Researcher: What surface does this binder cover? The target is a bacterial IS200/IS605 family transposase, and the design is a 63-residue minibinder.

Target sequence: MSSHVFHEIYLHLNWHTKDNSPLITPRLEPAIHGFLRDRCRQTKGVYFHGIGGTENHVHLAINIEPHVTISDLIGELKGACSHEINQQQRMKALEWQRGYGVVSFGTKQLPWVQEYIANQKQHHAAGRVFDRLERTEFDEEEKAG

Starting binder: QLTERERRIERAFREFQEKQKELKDEFEKKVEKTDDEEEKFEAMDELLEQLEKLFNEYQRKIR

A model of the two together, with the target as the first chain:
């Protein structure tokens, strides 16, 4: 595997809560975002660059090595996150919708992607969103969480 | 030295990188030709669509 090519796979990922329910409350958000960040940092071949979102969806910026399968990664992240949060809350507090969005970008675009996801609530409140970074599609290869 | 799976992933990744560069170069040319913010937005939307399709093709090749 050539090492000089790994740094060019930067991804913006997004996914939603079940039925767009506002399950990511201000109280839960730090735990949800923190879990996802930490799990990315613990996953070989995955490099965390930012997380954000609103009450009903998540945006994640990462860099990956070429052999990482995104459908597997997202399924694992979603499943592990909801399991941990629900265990801590002793109830079904978090449930994800099947499907996700993925868009690749280059190193030069990372700062503006990081800004976009860090200020998600402001962008949505002002109607300044990119449809392609907000849409999701069903992927049959995604593991059920 | 490399396994067949690793060679397949490397070929798929090189193709992905080459096409990604082409799409970004085309985008930069479009943006340089205009001061119209609507045209810049449309060019970005087109690029994002193309990159999404390209990455999905790449993912299918490495599965």
């Amino acid at each position: 595997m050539s090492s000089h090519v790994f740094h060019e796979i930067y991804l913006h990922l997004n996914w939603h809560t079940k039925d767009n329910s506002p399950l990511i409350t201000p109280r839960l958000e730090p735990a949800i975002h923190g879990f996802l960040r930490d799990r990315c940092r613990q996953t070989k071949g995955v490099y965390f660059h930012g997380i954000g979102g609103t009450e009903n969806h998540v945006h994640l910026a990462i860099n990956i090595e070429p052999h990482v399968t995104i459908s597997d990664l997202i399924g694992e992240l979603k499943g592990a996150c909801s399991h941990e949060i629900n265990q801590q809350q002793r109830m079904k507090a978090l449930e994800w919708q099947r499907g996700y969005g993925v868009v690749s970008f280059g190193t030069k675009q990372l700062p503006w992607v990081q800004e976009y996801i860090a200020n998600q609530k402001q962008h949505h409140a002002a109607g300044r969103v990119f449809d392609r970074l907000e849409r999701t599609e069903f992927d049959e290869e995604e593991k059920a969480g | 030295q490399l396994t067949e799976r690793e060679r397949r992933i490397e070929r798929a990744f090189r193709e992905f990188q080459e096409k990604q560069k082409e799409l970004k170069d085309e985008f930069e040319k479009k943006v340089e030709k205009t001061d119209d913010e609507e045209e810049k937005f449309e060019a970005m939307d087109e690029l994002l669509e193309q990159l999404e399709k390209l990455f999905n093709e790449y993912q299918r090749k490495i599965r």

Modeller: It covers a largely hydrophobic stretch of strands, plus neighbouring loops and helices that carry several charges, using two helices of its own. Every structure and outcome here is a computed prediction, with no laboratory measurement behind it.

Researcher: Does E to D at binder position 28 improve complementarity with the target?

Modeller: No, predicted binding is essentially unchanged. E28, on the first helix, forms a salt bridge with target K108, and the shorter aspartate still reaches it. The starting design remains the running best.

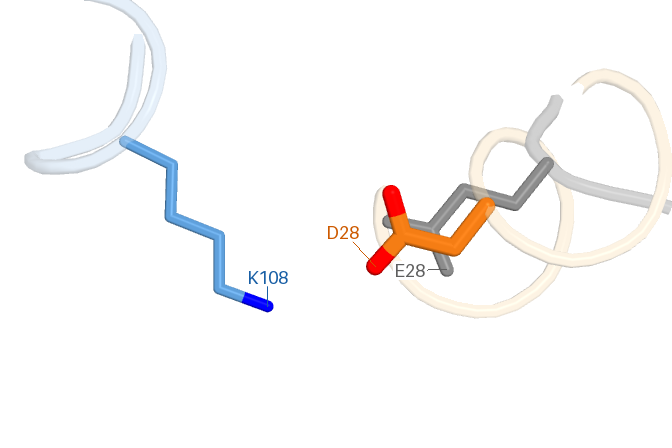
E to D at position 28 beside target K108, with the old side chain gray, the new one orange and the target blue. These views use one predicted model apiece and draw its polar contacts as dashes; some don't hold up in repeat predictions, and the text doesn't count them.

Researcher: Would the variant with F to W at position 55 be preferred over the running best?

Modeller: No, the running best is predicted to bind far better. F55, on the second helix, sits among target I9, L11, I64, I70, V102 and S104. With tryptophan, the binder cannot be placed reliably, so there are no new contacts to read. The double ring is probably too large for this mostly hydrophobic pocket.

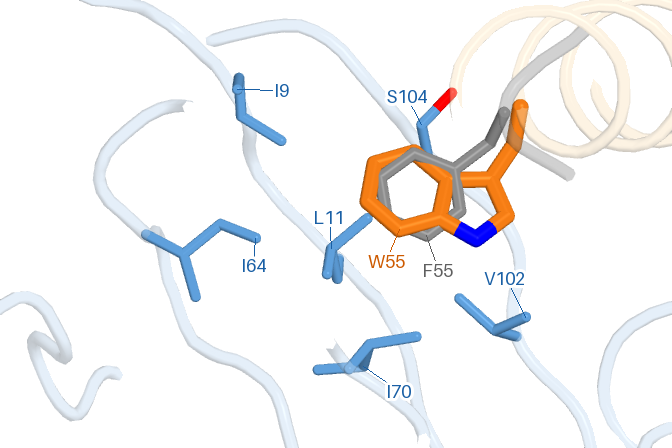
F to W at position 55, with target I9, L11, I64, I70, V102 and S104.

Researcher: True or false: with R to Q at position 63, the binder no longer binds as well as the running best.

Modeller: False; it is expected to bind about as well. The binder's terminal R63 pairs with target D139 and rests against E141, while glutamine finds no lasting partner. Those contacts seem dispensable, but with nothing gained, R63 stays.

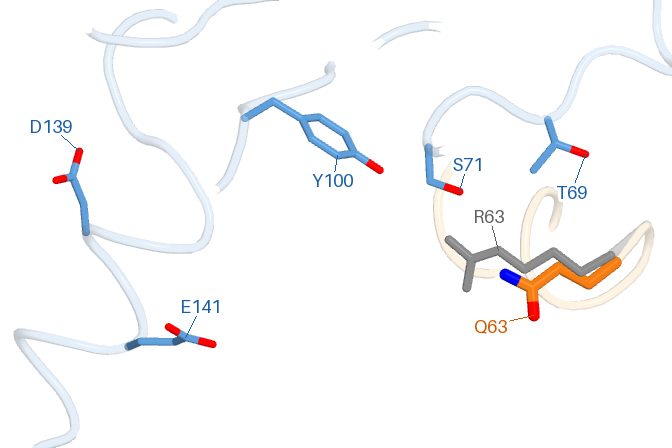
R to Q at position 63, with target residues including D139 and E141.

Researcher: Does the variant with Q to E at position 17 still hold onto the target as well as before?

Modeller: Yes, about as well in the prediction. Q17, on the first helix, only grazes target E8, and glutamate makes no stable contact. A hydrogen bond appears between binder Q20 and target S104 without evident benefit, and the mutation is left behind.

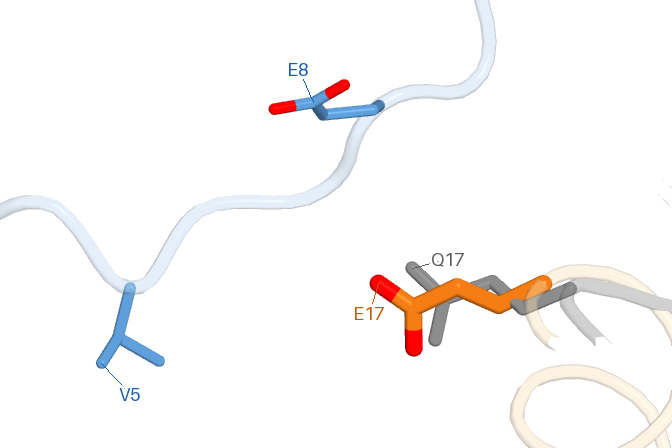
Q to E at position 17, with target V5 and E8.

Researcher: Say what L to Q at position 47 does to the interaction.

Modeller: It tightens the modelled interaction. L47, on the second helix, has no consistent target contact, whereas glutamine hydrogen bonds to target Q109. An amide can pair with that polar side chain as leucine cannot, which plausibly explains the gain, even though binder K24 now lies near the similarly charged target K108. This variant becomes the running best.

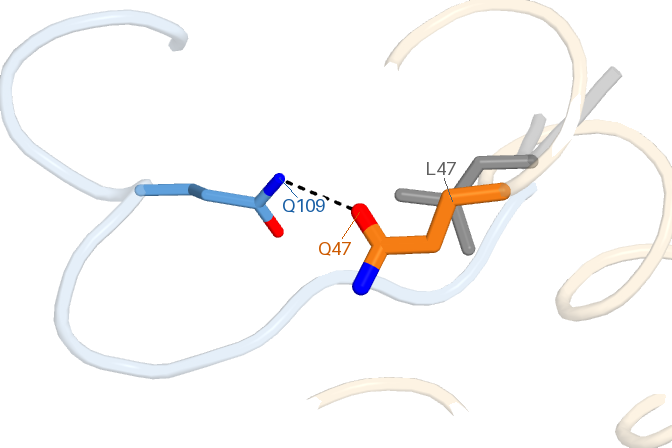
L to Q at position 47, with target Q109.

Researcher: Give me a call on E to K at position 49: keep, cut, or indifferent?

Modeller: Indifferent; predicted binding is flat, so E49 stays. This second-helix glutamate forms a salt bridge with target R132. Lysine still lies against R132, now positive beside positive, and binder D45 loses its bonds to that arginine too. New contacts may compensate, including binder F13 with target F6 and binder L48 with target L133.

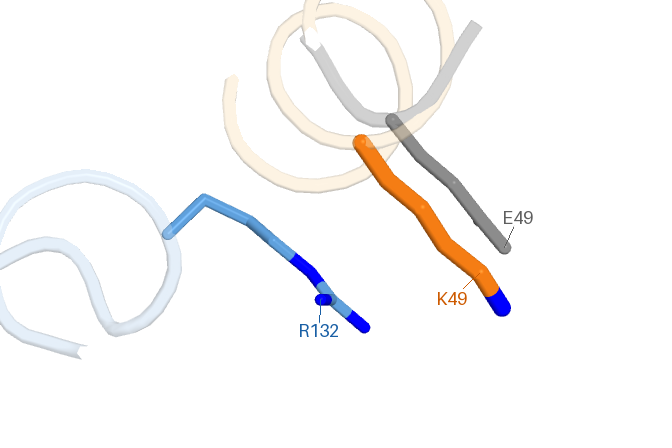
E to K at position 49, with target R132.

Researcher: Does D to V at position 45 improve the fit at the interface?

Modeller: No, computed binding worsens, and D45 is retained. From the second helix it makes a salt bridge and a backbone hydrogen bond with target R132, while valine makes no lasting contact. Those bonds also vanish in the K49 variant at no net cost, so their loss may be only part of the reason. Valine's branched side chain also tends to suit helices poorly.

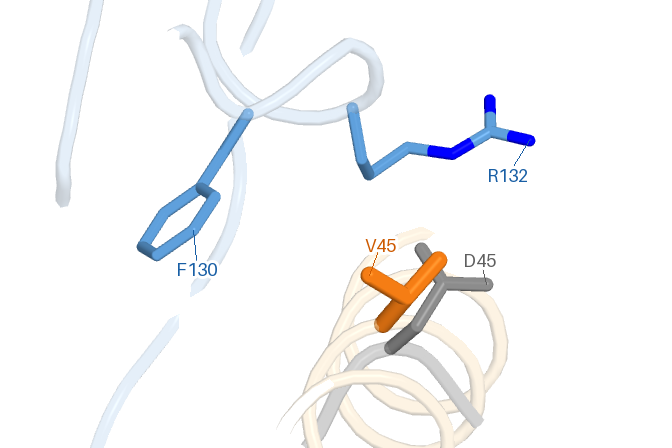
D to V at position 45, with target F130 and R132.

Researcher: Would F to Y at position 55 be preferred for engaging the target?

Modeller: No, the running best binds far better in the prediction. Tyrosine adds only a hydroxyl, yet no trustworthy arrangement of the complex emerges. The pocket around F55, lined by target residues such as L11, I64 and I70, likely offers that polar group too little room or no suitable partner.

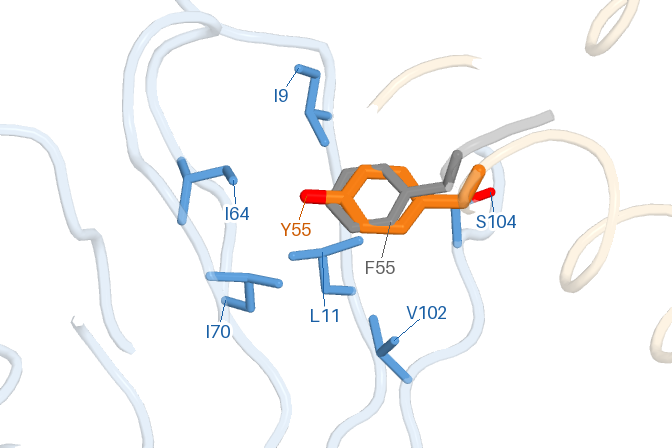
F to Y at position 55, with target I9, L11, I64, I70, V102 and S104.

Researcher: True or false: E to R at position 52 leaves the binder weaker than the running best.

Modeller: False; modelled binding is about equal. E52, on the second helix, touches target V103 and pairs with R135, but also sits near the negative E137. Arginine keeps the V103 contact and faces the positive R135. With both charges nearby on the target, neither side chain may have a clear advantage. E52 stays.

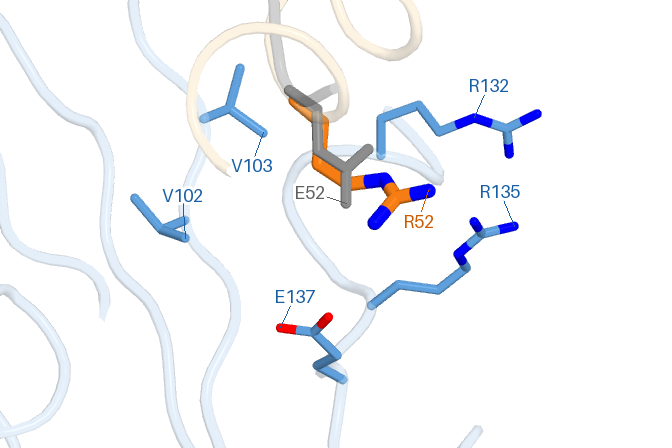
E to R at position 52, with target residues including V103, R135 and E137.

Researcher: With Q to R at position 59, does the binder hold on as well as before?

Modeller: No, it is predicted to hold less well, so Q59 remains. This second-helix glutamine hydrogen bonds to the backbone of target V68 and I70 and leans on I70. Arginine instead bonds to target Y100 and D139. Other contacts shift as well: the first helix gains some, while binder D45 loses target R132 and binder L48 loses target V103. The new salt bridge apparently cannot replace glutamine's fit to the backbone.

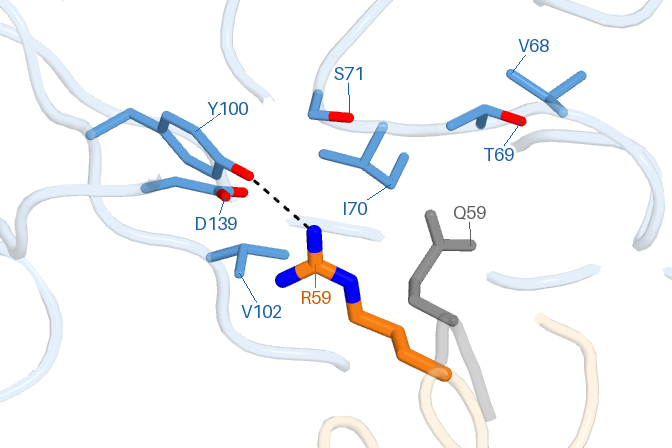
Q to R at position 59, with target residues including V68, I70, Y100 and D139.

Researcher: What does L to M at position 48 do to the interaction?

Modeller: It tightens the predicted interaction greatly. L48, on the second helix, contacts target V103 and F130. Methionine keeps both and also reaches F105 and Q109, so its longer, flexible chain probably fills this patch better. Elsewhere, binder R5 bonds to the backbone of target H67, and binder F27 and F41 meet target Q109 and W112 respectively, although binder Q47 loses its hydrogen bond. The running best now carries Q47 and M48.

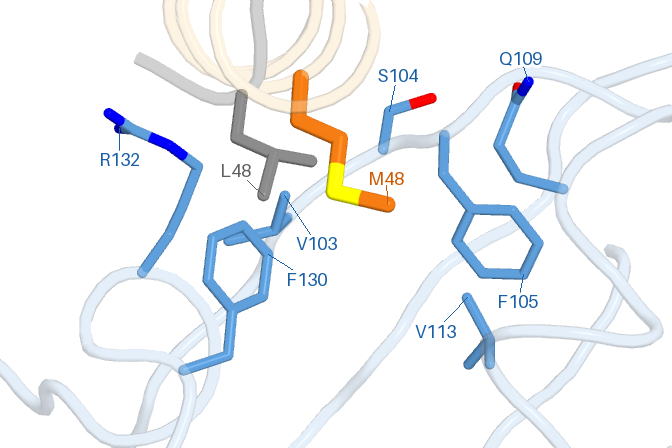
L to M at position 48, with target residues including V103, F105, Q109 and F130.

Researcher: Keep, cut, or indifferent on N to L at position 56?

Modeller: Cut; computed binding worsens. N56, on the second helix, has no settled target contact. Leucine reaches target F138, but binder E52 loses target V103 and R135, and binder R63 no longer rests on target E141. The added hydrophobic contact may come at the expense of existing ones.

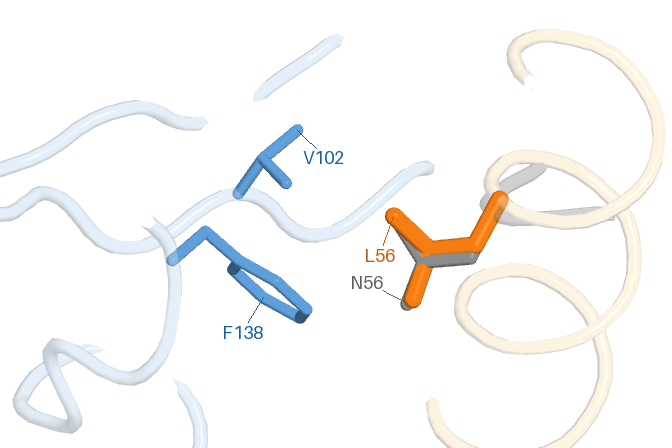
N to L at position 56, with target V102 and F138.

Researcher: Does E to G at position 49 improve complementarity?

Modeller: No, predicted binding is about the same, and the mutation is not adopted. In the running best, E49 simply lies against target R132, which glycine hardly reaches. Together with the lysine result, this suggests the side chain contributes little.

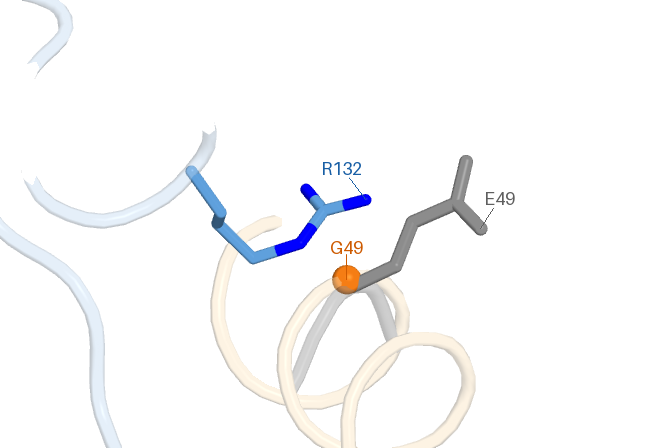
E to G at position 49, with target R132.

Researcher: Now that Q47 and M48 are present, would E to D at position 28 be preferred?

Modeller: No; neither version is expected to bind better, so E28 stays. Either acid again pairs with target K108, whose flexible side chain presumably accommodates both lengths. Binder K24 comes near that lysine without a noticeable penalty.

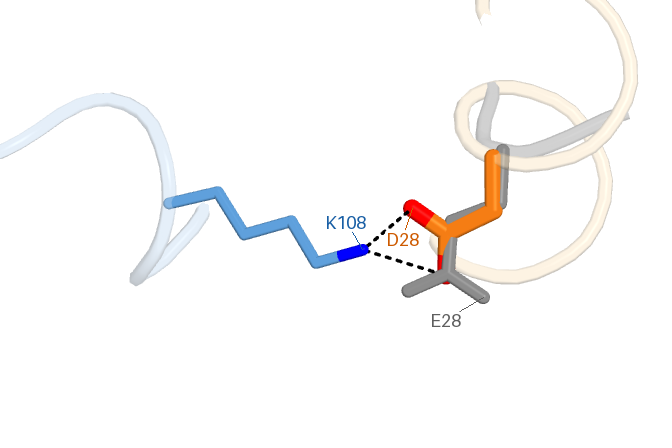
E to D at position 28, with target K108.

Researcher: True or false: with I to V at position 9, the binder falls behind the running best.

Modeller: False; it binds about as well in the model. Binder I9, on the first helix, rests on target loop residues P66 and H67, and the smaller valine covers both. Binder R5 gains a hydrogen bond to target T69, but the running best is unchanged.

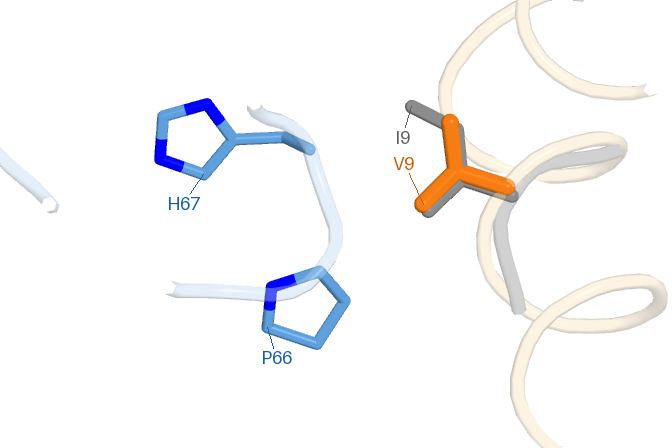
I to V at binder position 9, with target P66 and H67.

Researcher: Does the variant with F to M at position 55 still hold on as well?

Modeller: No, its predicted hold is weaker, though the drop is smaller than with tryptophan or tyrosine. Methionine keeps target L11, I70 and S104 but loses I9, I64 and V102, and binder Y58 also loses target I9. It seems to enter the pocket without filling it as the phenyl ring does. F55 stays.

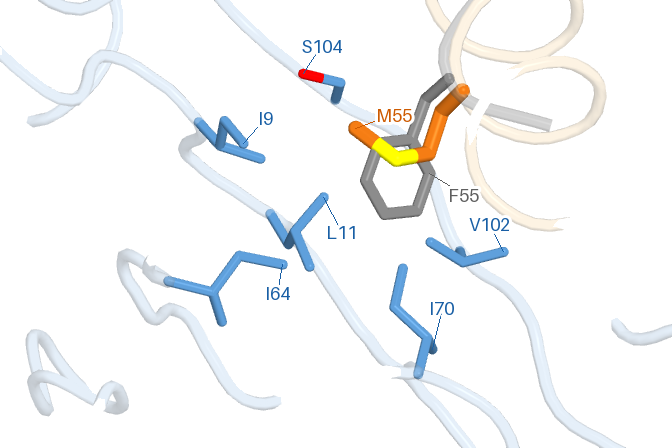
F to M at position 55, with target I9, L11, I64, I70, V102 and S104.

Researcher: Which design comes out best overall?

Modeller: The one with L to Q at position 47 and L to M at position 48. It is predicted to bind far better than the start, and its interface is modelled with confidence.

Final binder: QLTERERRIERAFREFQEKQKELKDEFEKKVEKTDDEEEKFEAMDEQMEQLEKLFNEYQRKIR

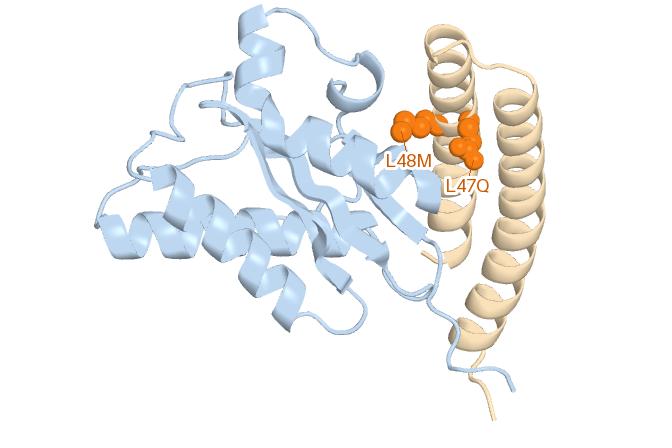
The whole final complex, with the target pale blue, the binder pale orange and the side chains that differ from the start as orange spheres.

Researcher: What does this target want from a binder?

Modeller: The predictions favor closely fitted side chains along the second helix: phenylalanine at 55 for the hydrophobic pocket, methionine at 48 against target V103, F105 and F130, glutamine at 59 for the target backbone, and aspartate at 45 beside target R132. Glutamine is favored over leucine at 47, though its contribution alongside M48 is untested.

Binder positions 9, 17, 28, 49, 52 and 63 tolerate the mutations tried, including charge reversals at 49 and 52. The predictions argue against a larger or more polar ring at 55 and, less strongly, against methionine there, valine at 45, leucine at 56 and arginine at 59. As those last two suggest, a new contact has to be weighed against the contacts it displaces.